# Antibody variants against a Prochlorococcus Trp-rich protein

The target is a TIGR02450 family Trp-rich protein from Prochlorococcus: MKWPPTLCWTAPKTINGNRHFQVKAYGGKNEDRWVDIFPTKNKKDIKRISWAKLKSEWTTGWLRLPKDKV

The starting antibody Fv, numbered sequentially along each chain: VH: QVQLQQSGPRLVRPSQTLSLTCAISGDSIDTDIGADSWIRQSPSRGLEWLGRTYANPDGDQDYAVSVKSRITVNPDTSRNQFTLQLNSVTPEDTALYYCARPPGGFVAAWRFVFEYWGQGTLVTVSS VL: QSALTQPASVSGSPGQSITISCTGTSSNVGFVDYVNWYQQHPDKAPKVLLYEVDKRFSGVSSRFSGSKSGNTASLTISGLQAEDQADYHCSSVDPSDLIVFGGGTKLTVL

This is the structural model for those sequences.
């Protein structure tokens, strides 16, 4: 998984009604690397996640999601 | 002051490899925000982004779909340079080639903006 | 063919405003707000004017402004001046972080 992160990510589960996220910013070094992400539907809802968690638990890209799944 | 200085041959024969070098002064290629790129320009296609290097230990790159099978963009951190290699060239690869560098900083949008450009190298592919 | 469509040429008189369009798809211009604009004078490398649709790069005149609606971005130059005569290029980004450019627009100031 390359650094810096790609723009588009799919969460492993729904977070406040959102599965598709974009990267706003990133930084840090090695184990302290972080990524700021926001849901595509709300650009102002920016949350910070560690790079380690993002690359290990999330999927790159905006995956096609099953209809009506929670 | 950041400057990008290009070098390489201006005439390449069909089927050969086009190789260009971009030397960076006033800044380091070895940054966590790397996205140094090659862009070419021709009358028929306008500007065309070819690919980038992240200059990271894993050697990550991104390439335009149109050239992905033939292109390599490599950093050389010891010389503060990055290179373009384009294999199996044809006359359609004749163009003015630029290297380009994004602004410094960690804003994701900046990775796709080119603040600094090399002087350009007109490469002709002909028999 | 360029991935993004721009008019081949536009013209205006000094003092007028002109608009240059950049039309793509939902997979680039309509995807994210990473639309950039460059000015290019003859025999020179492009110079960035706007990034992220409407944000001016450092040192760029407020006469340059940008907007986007759906799959079309626009560059507007107000108070047109002779030195604005140049080529103008738009760029956008797709879901794979790849950059695409428009075909360019030649602006003539009459």

Every structure and binding effect described here is a computational prediction, not a measurement.

## 1. Heavy-chain D60S

Is the binder improved by D60S, where heavy-chain Asp60 in CDR-H2 rests against target Lys2?

It appears not: predicted binding worsens, and the starting design remains the running best. The candidate cannot be placed on the target with confidence, so no contacts are available to explain the loss.

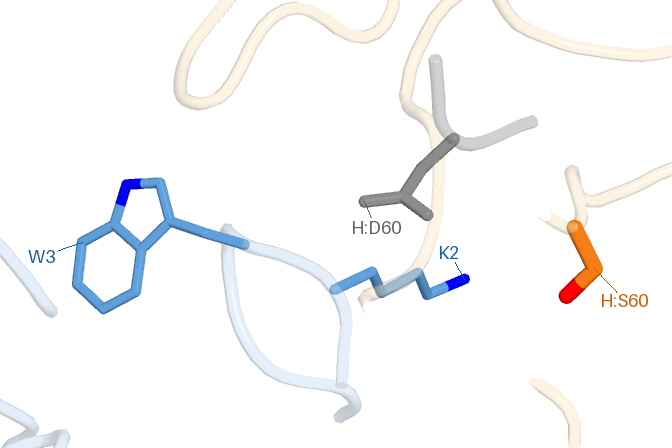
Heavy-chain D60S is laid onto the earlier design's pose, with the old side chain gray, the new one orange, and target Lys2 and Trp3 blue. In every panel, a dashed line is a polar contact in that particular model; the text follows the consensus of the predictions, so the two can differ.

## 2. Heavy-chain D58S

Heavy-chain Asp58 in CDR-H2 only grazes target Met1. Is D58S tolerated without loss of affinity?

Yes, predicted affinity is about unchanged, and the running best stays. Serine makes no lasting target contact, which suggests that the aspartate's charge and faint touch contribute little.

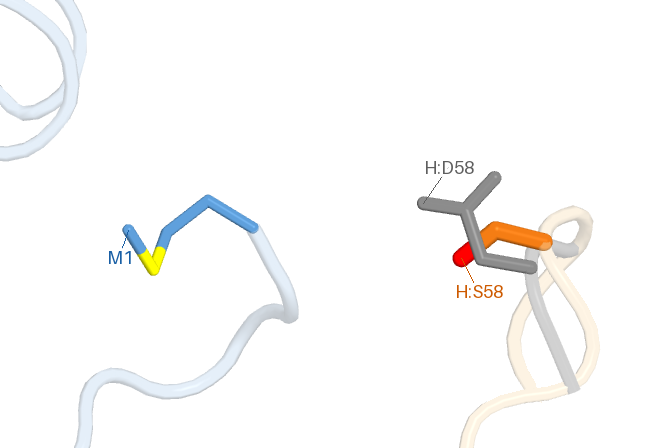
Heavy-chain D58S is shown with target Met1.

## 3. Heavy-chain Y54I

Heavy-chain Tyr54 in CDR-H2 lies against target Lys2 and Pro4. Should Y54I go into an affinity-maturation round?

It is optional: predicted binding seems unaffected, and the edit is not kept. Isoleucine has no steady hold on the target, and heavy-chain Asn56 and Arg111 lose their hydrogen bonds to the target backbone. Arg111 gains packing against target Pro4, which may partly compensate.

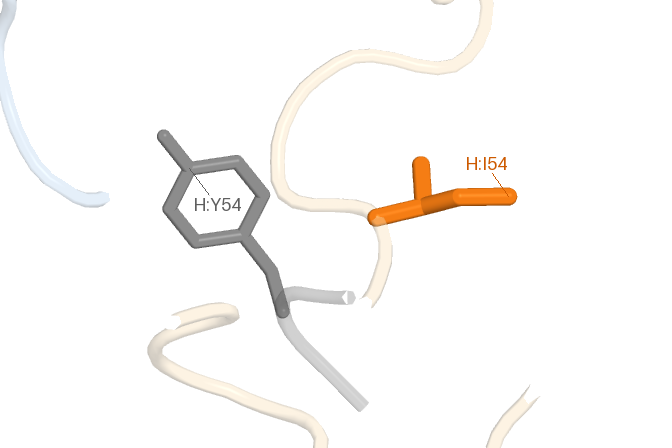
Heavy-chain Y54I is shown with the old binder laid onto the new pose and no target residue near enough to draw.

## 4. Light-chain D97P

Light-chain Asp97 in CDR-L3 touches target Thr6 and hydrogen-bonds to the backbone of target Leu7. Is the D97P candidate a weaker or stronger partner?

Apparently neither, by prediction, so the running best stands. Proline trades those contacts for packing against Leu7, and heavy-chain Ile33 meets target Trp3. Heavy-chain Asn56 and Arg111 lose their bonds to the target backbone, and heavy-chain Asp62 loses its salt bridge to target Lys2. The nonpolar gains may offset the polar losses.

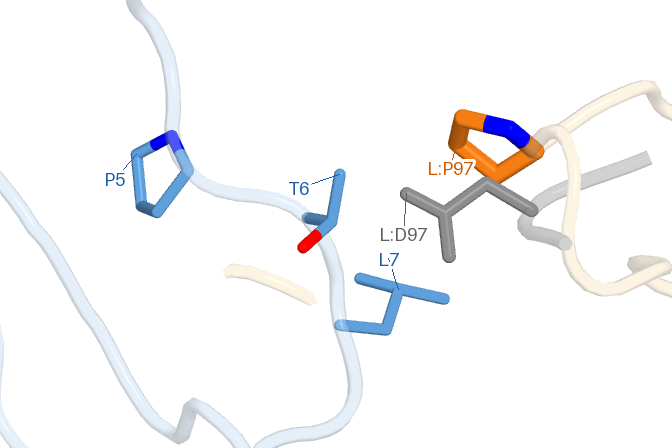
Light-chain D97P is shown with target Pro5, Thr6 and Leu7.

## 5. Heavy-chain D58G

Would D58G, removing the heavy-chain side chain that brushes target Met1, help or hurt the interaction?

It is predicted to help, and this candidate becomes the running best. Glycine makes no stable contact itself, but heavy-chain Arg111 now leans on target Pro4. Serine also removed the charge and brought no gain, so the likelier cause is glycine's backbone freedom, which may let CDR-H2 settle more comfortably.

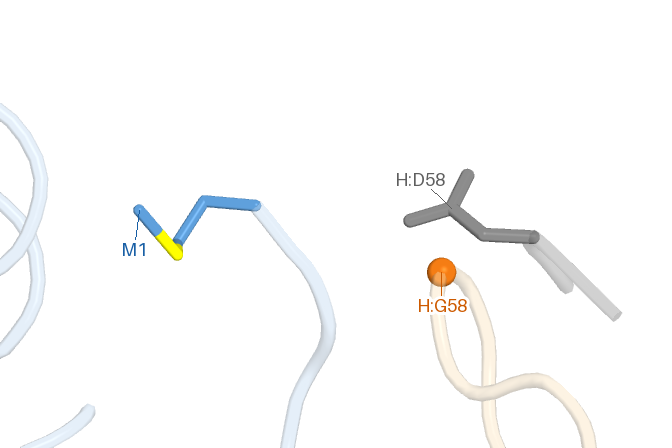
Heavy-chain D58G is shown with target Met1.

## 6. Heavy-chain F106G

Heavy-chain Phe106 in CDR-H3 sits against target Tyr26 and Gly27 and shares a backbone-to-backbone hydrogen bond with Tyr26. What does F106G do to the interaction?

It tightens the predicted interaction greatly and joins D58G in the running best. Glycine keeps the backbone bond and gives up the packing, while heavy-chain Ala108 also loses contact with Tyr26. In CDR-H1, heavy-chain Asp32 gains a hydrogen bond to target Trp3, and heavy-chain Ile33 meets target Trp3 and Pro4. The bulky ring may have been holding that neighboring loop away.

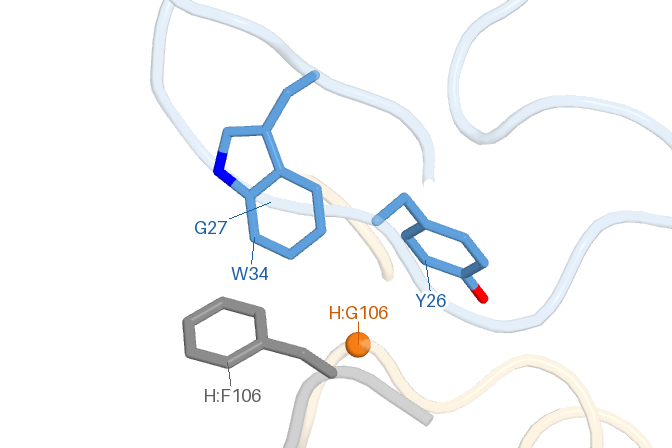
Heavy-chain F106G is shown with target Tyr26, Gly27 and Trp34.

## 7. Light-chain D97E

Is the binder improved by D97E, where light-chain Asp97 contacts target Thr6 and bonds to the backbone of target Leu7?

It appears so: predicted binding improves, and the edit enters the running best. Glutamate preserves both contacts and adds packing against Leu7. Its extra methylene probably supplies nonpolar surface while retaining the hydrogen bond that proline gave up.

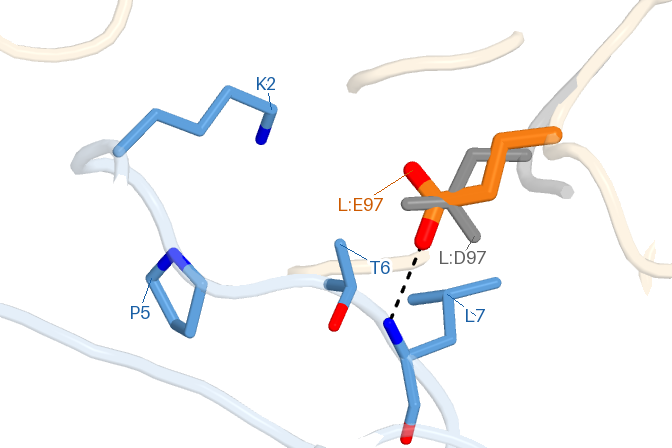
Light-chain D97E is shown with target Lys2, Pro5, Thr6 and Leu7.

## 8. Heavy-chain G106M

Heavy-chain Gly106 holds target Tyr26 through a backbone hydrogen bond alone. Is G106M tolerated without loss of affinity?

No, predicted affinity falls sharply, and glycine stays. Methionine keeps the bond and covers target Tyr26 and Gly27 as phenylalanine did, but heavy-chain Asp32 and Ile33 lose target Trp3. Both large side chains thus appear to gain local packing at the expense of CDR-H1's fit.

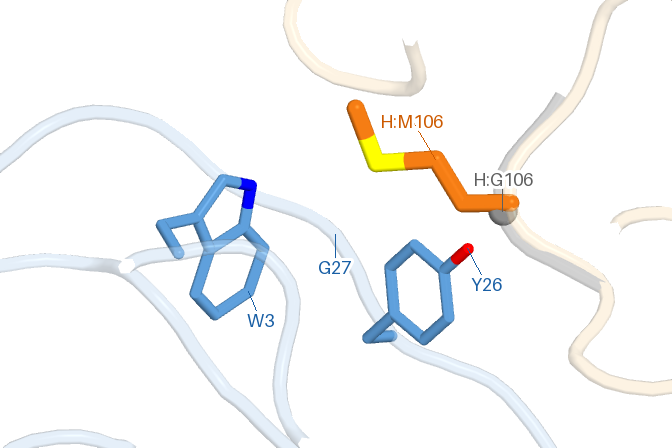
Heavy-chain G106M is shown with target Trp3, Tyr26 and Gly27.

## 9. Heavy-chain R111E

Heavy-chain Arg111 in CDR-H3 hydrogen-bonds to target Tyr26 and the backbone of target Pro5, close to the like charge of target Lys2. Should R111E go into an affinity-maturation round?

No, it seems to undermine predicted binding severely and is dropped. Glutamate bonds to and packs against Tyr26, but the Pro5 bond disappears, as do the CDR-H1 contacts with target Trp3. A carboxylate cannot donate a hydrogen bond to a backbone carbonyl, which may matter more than relieving the repulsion.

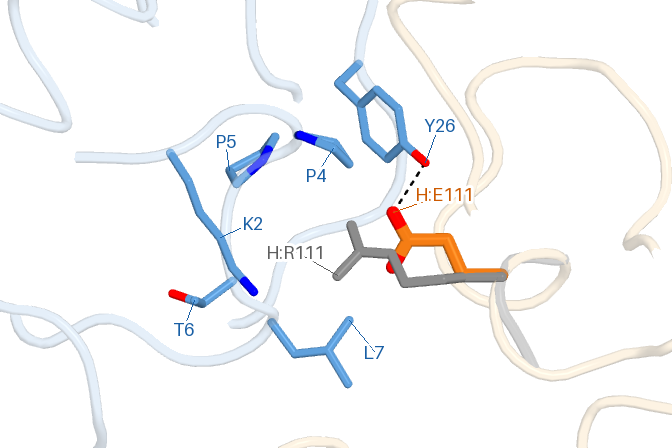
Heavy-chain R111E is shown with target Lys2, Pro4 through Leu7, and Tyr26.

## 10. Heavy-chain F112I

Heavy-chain Phe112 in CDR-H3 presses against target Leu7. Is the F112I candidate a weaker or stronger partner?

Much weaker, the prediction suggests, so phenylalanine is retained. Isoleucine scarcely reaches Leu7, while heavy-chain Arg111 picks up contact with that leucine and loses its bond to target Tyr26. The aromatic ring probably both covers Leu7 and helps position its neighbor, which a smaller branched side chain does poorly.

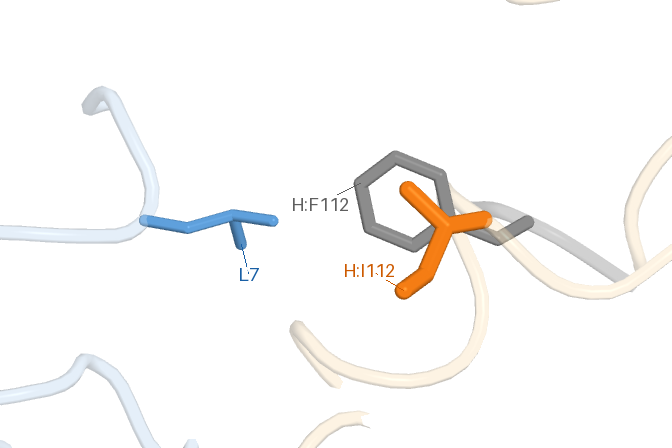
Heavy-chain F112I is shown with target Leu7.

## 11. Heavy-chain R111L

Would R111L help or hurt, given that heavy-chain Arg111 bonds to target Pro5 and Tyr26 while lying near target Lys2?

It is predicted to hurt, and the running best is unchanged. Leucine makes neither hydrogen bond and only skims Tyr26. Heavy-chain Asp62 gains a salt bridge to Lys2, but this apparently cannot replace the arginine's polar contacts.

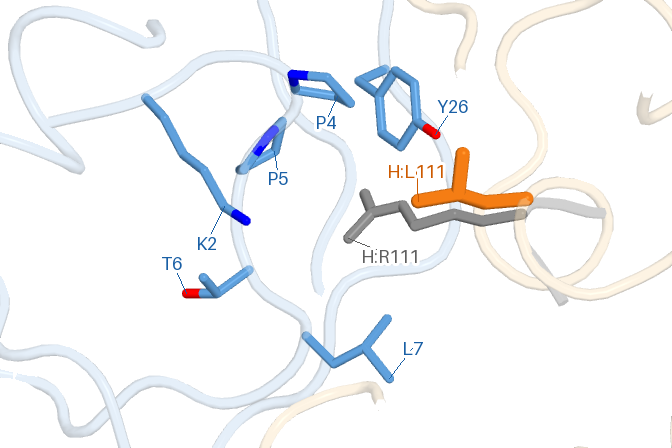
Heavy-chain R111L is shown with target Lys2, Pro4 through Leu7, and Tyr26.

## 12. Heavy-chain R111V

What does R111V do to the interaction, putting a short branched residue where heavy-chain Arg111 links target Pro5 and Tyr26?

It loosens the predicted interaction greatly, and arginine stays. No reliable bound arrangement emerges, so the new contacts are unknown. Like glutamate and leucine, valine lacks arginine's reach and side-chain hydrogen-bond donors, a plausible reason why all three fare worse.

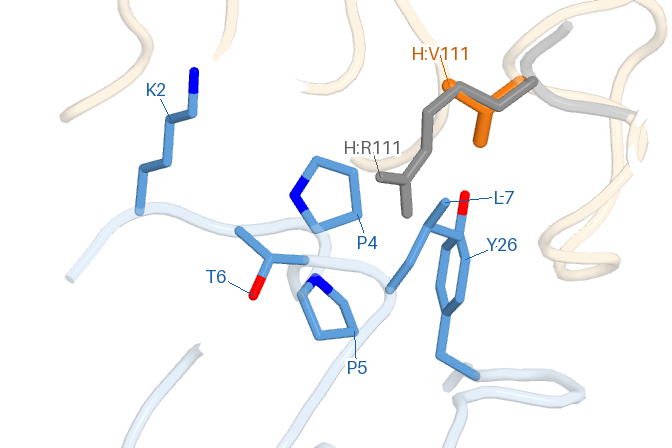
Heavy-chain R111V is shown with target Lys2, Pro4 through Leu7, and Tyr26.

## 13. Light-chain K55E

Light-chain Lys55 in CDR-L2 sits near another positive charge, target Lys24. Is the binder improved by K55E?

It appears not: predicted binding hardly changes, and the edit is left out. Glutamate forms no persistent contact with the target. The original repulsion may be mild, as is common between flexible charges screened by water.

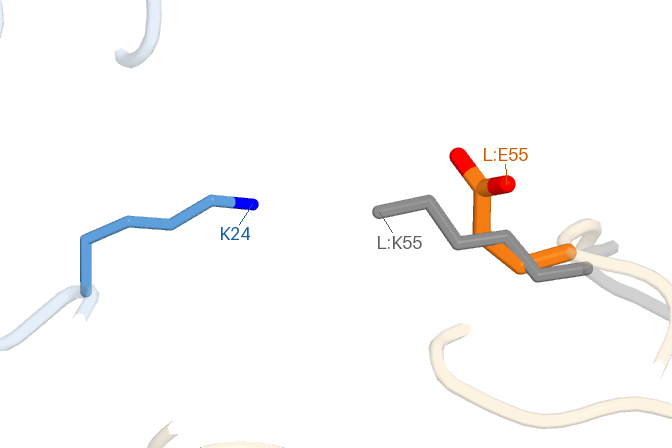
Light-chain K55E is shown with target Lys24.

## 14. Light-chain Y34L

Light-chain Tyr34 in CDR-L1 rests on target Leu7 and hydrogen-bonds to target Gln22. Is Y34L tolerated without loss of affinity?

Yes, computed affinity stays about level, though the running best keeps tyrosine. Leucine loses the bond and most of the Leu7 contact. Light-chain Val32 gains packing against target Trp62, possibly making up the difference.

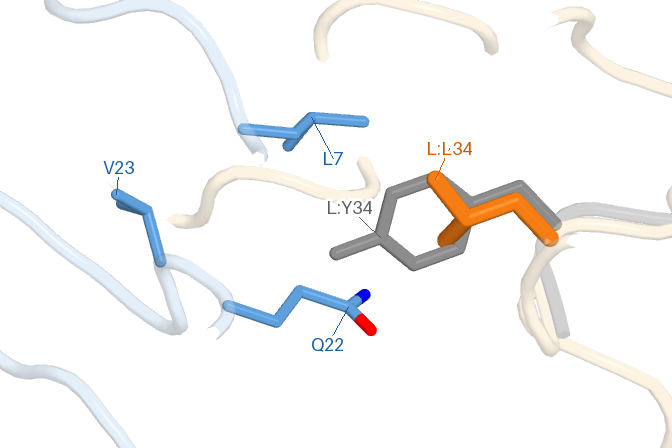
Light-chain Y34L is shown with target Leu7, Gln22 and Val23.

## 15. Heavy-chain D32F

Heavy-chain Asp32 in CDR-H1 hydrogen-bonds to target Trp3 and forms salt bridges with target Lys29 and Arg33. Should D32F go into an affinity-maturation round?

No, it seems to weaken predicted binding and is set aside. Phenylalanine finds no steady partner, and heavy-chain Ile33 also loses Trp3. This positively charged patch probably suits a small acid better than a nonpolar ring.

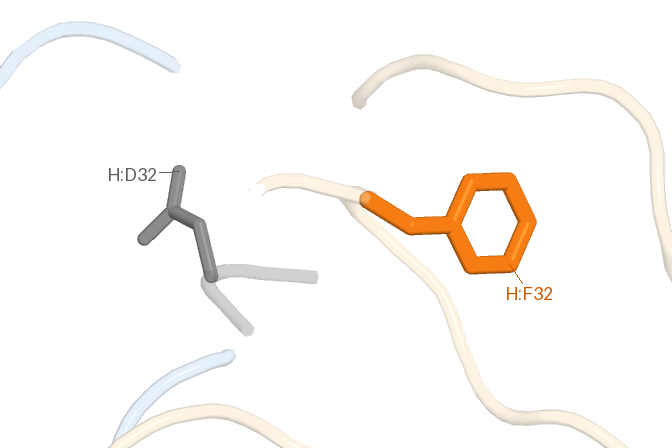
Heavy-chain D32F is shown with the old binder laid onto the new pose and no target residue near enough to draw.

## 16. Heavy-chain D60P

With proline replacing heavy-chain Asp60, which lies against target Lys2, is the D60P candidate a weaker or stronger partner?

Apparently neither, as modelled, and the running best stands. Proline lightly touches target Trp3. Heavy-chain Tyr54 loses Lys2, while heavy-chain Arg111 is no longer near that charge and packs against target Tyr26. Aspartate therefore seems dispensable here, though the contacts do not explain why serine, tried in the starting design, fared worse.

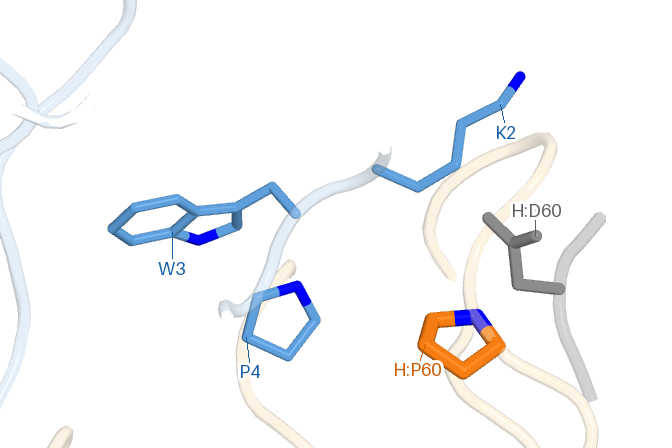
Heavy-chain D60P is shown with target Lys2, Trp3 and Pro4.

## Which design is best overall?

The best carries heavy-chain D58G and F106G with light-chain D97E, and is predicted to bind far better than the start.

Its sequence: VH: QVQLQQSGPRLVRPSQTLSLTCAISGDSIDTDIGADSWIRQSPSRGLEWLGRTYANPGGDQDYAVSVKSRITVNPDTSRNQFTLQLNSVTPEDTALYYCARPPGGGVAAWRFVFEYWGQGTLVTVSS VL: QSALTQPASVSGSPGQSITISCTGTSSNVGFVDYVNWYQQHPDKAPKVLLYEVDKRFSGVSSRFSGSKSGNTASLTISGLQAEDQADYHCSSVDPSELIVFGGGTKLTVL

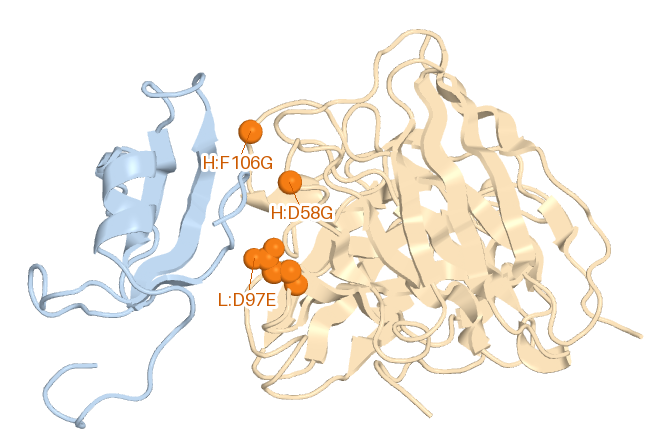
The final complex shows the target in pale blue and the binder in pale orange, with the side chains that differ from the start as orange spheres.

## What does this target want from a binder?

The predictions favor a binder that grips both the target's N-terminal loop and its strand from Gln22 to Tyr26. Heavy-chain Gly106 and Ala108 meet that strand through backbone hydrogen bonds, and position 106 does best with glycine among the residues tried. Heavy-chain position 111 favors arginine, a long donor linking target Pro5 and Tyr26, and heavy-chain position 32 favors an acid facing target Trp3, Lys29 and Arg33.

Around target Leu7, the predictions favor an aromatic ring at heavy-chain position 112 and glutamate at light-chain position 97. Glycine is preferred at heavy-chain position 58, perhaps for loop shape. Heavy-chain position 54 and light-chain positions 34 and 55 each tolerate the one edit tried.

The changes to avoid are bulk at heavy-chain position 106, serine at heavy-chain position 60, and loss of the heavy-chain Asp32 acid or Phe112 ring. The predictions also argue against replacing heavy-chain Arg111 merely because a like charge lies nearby.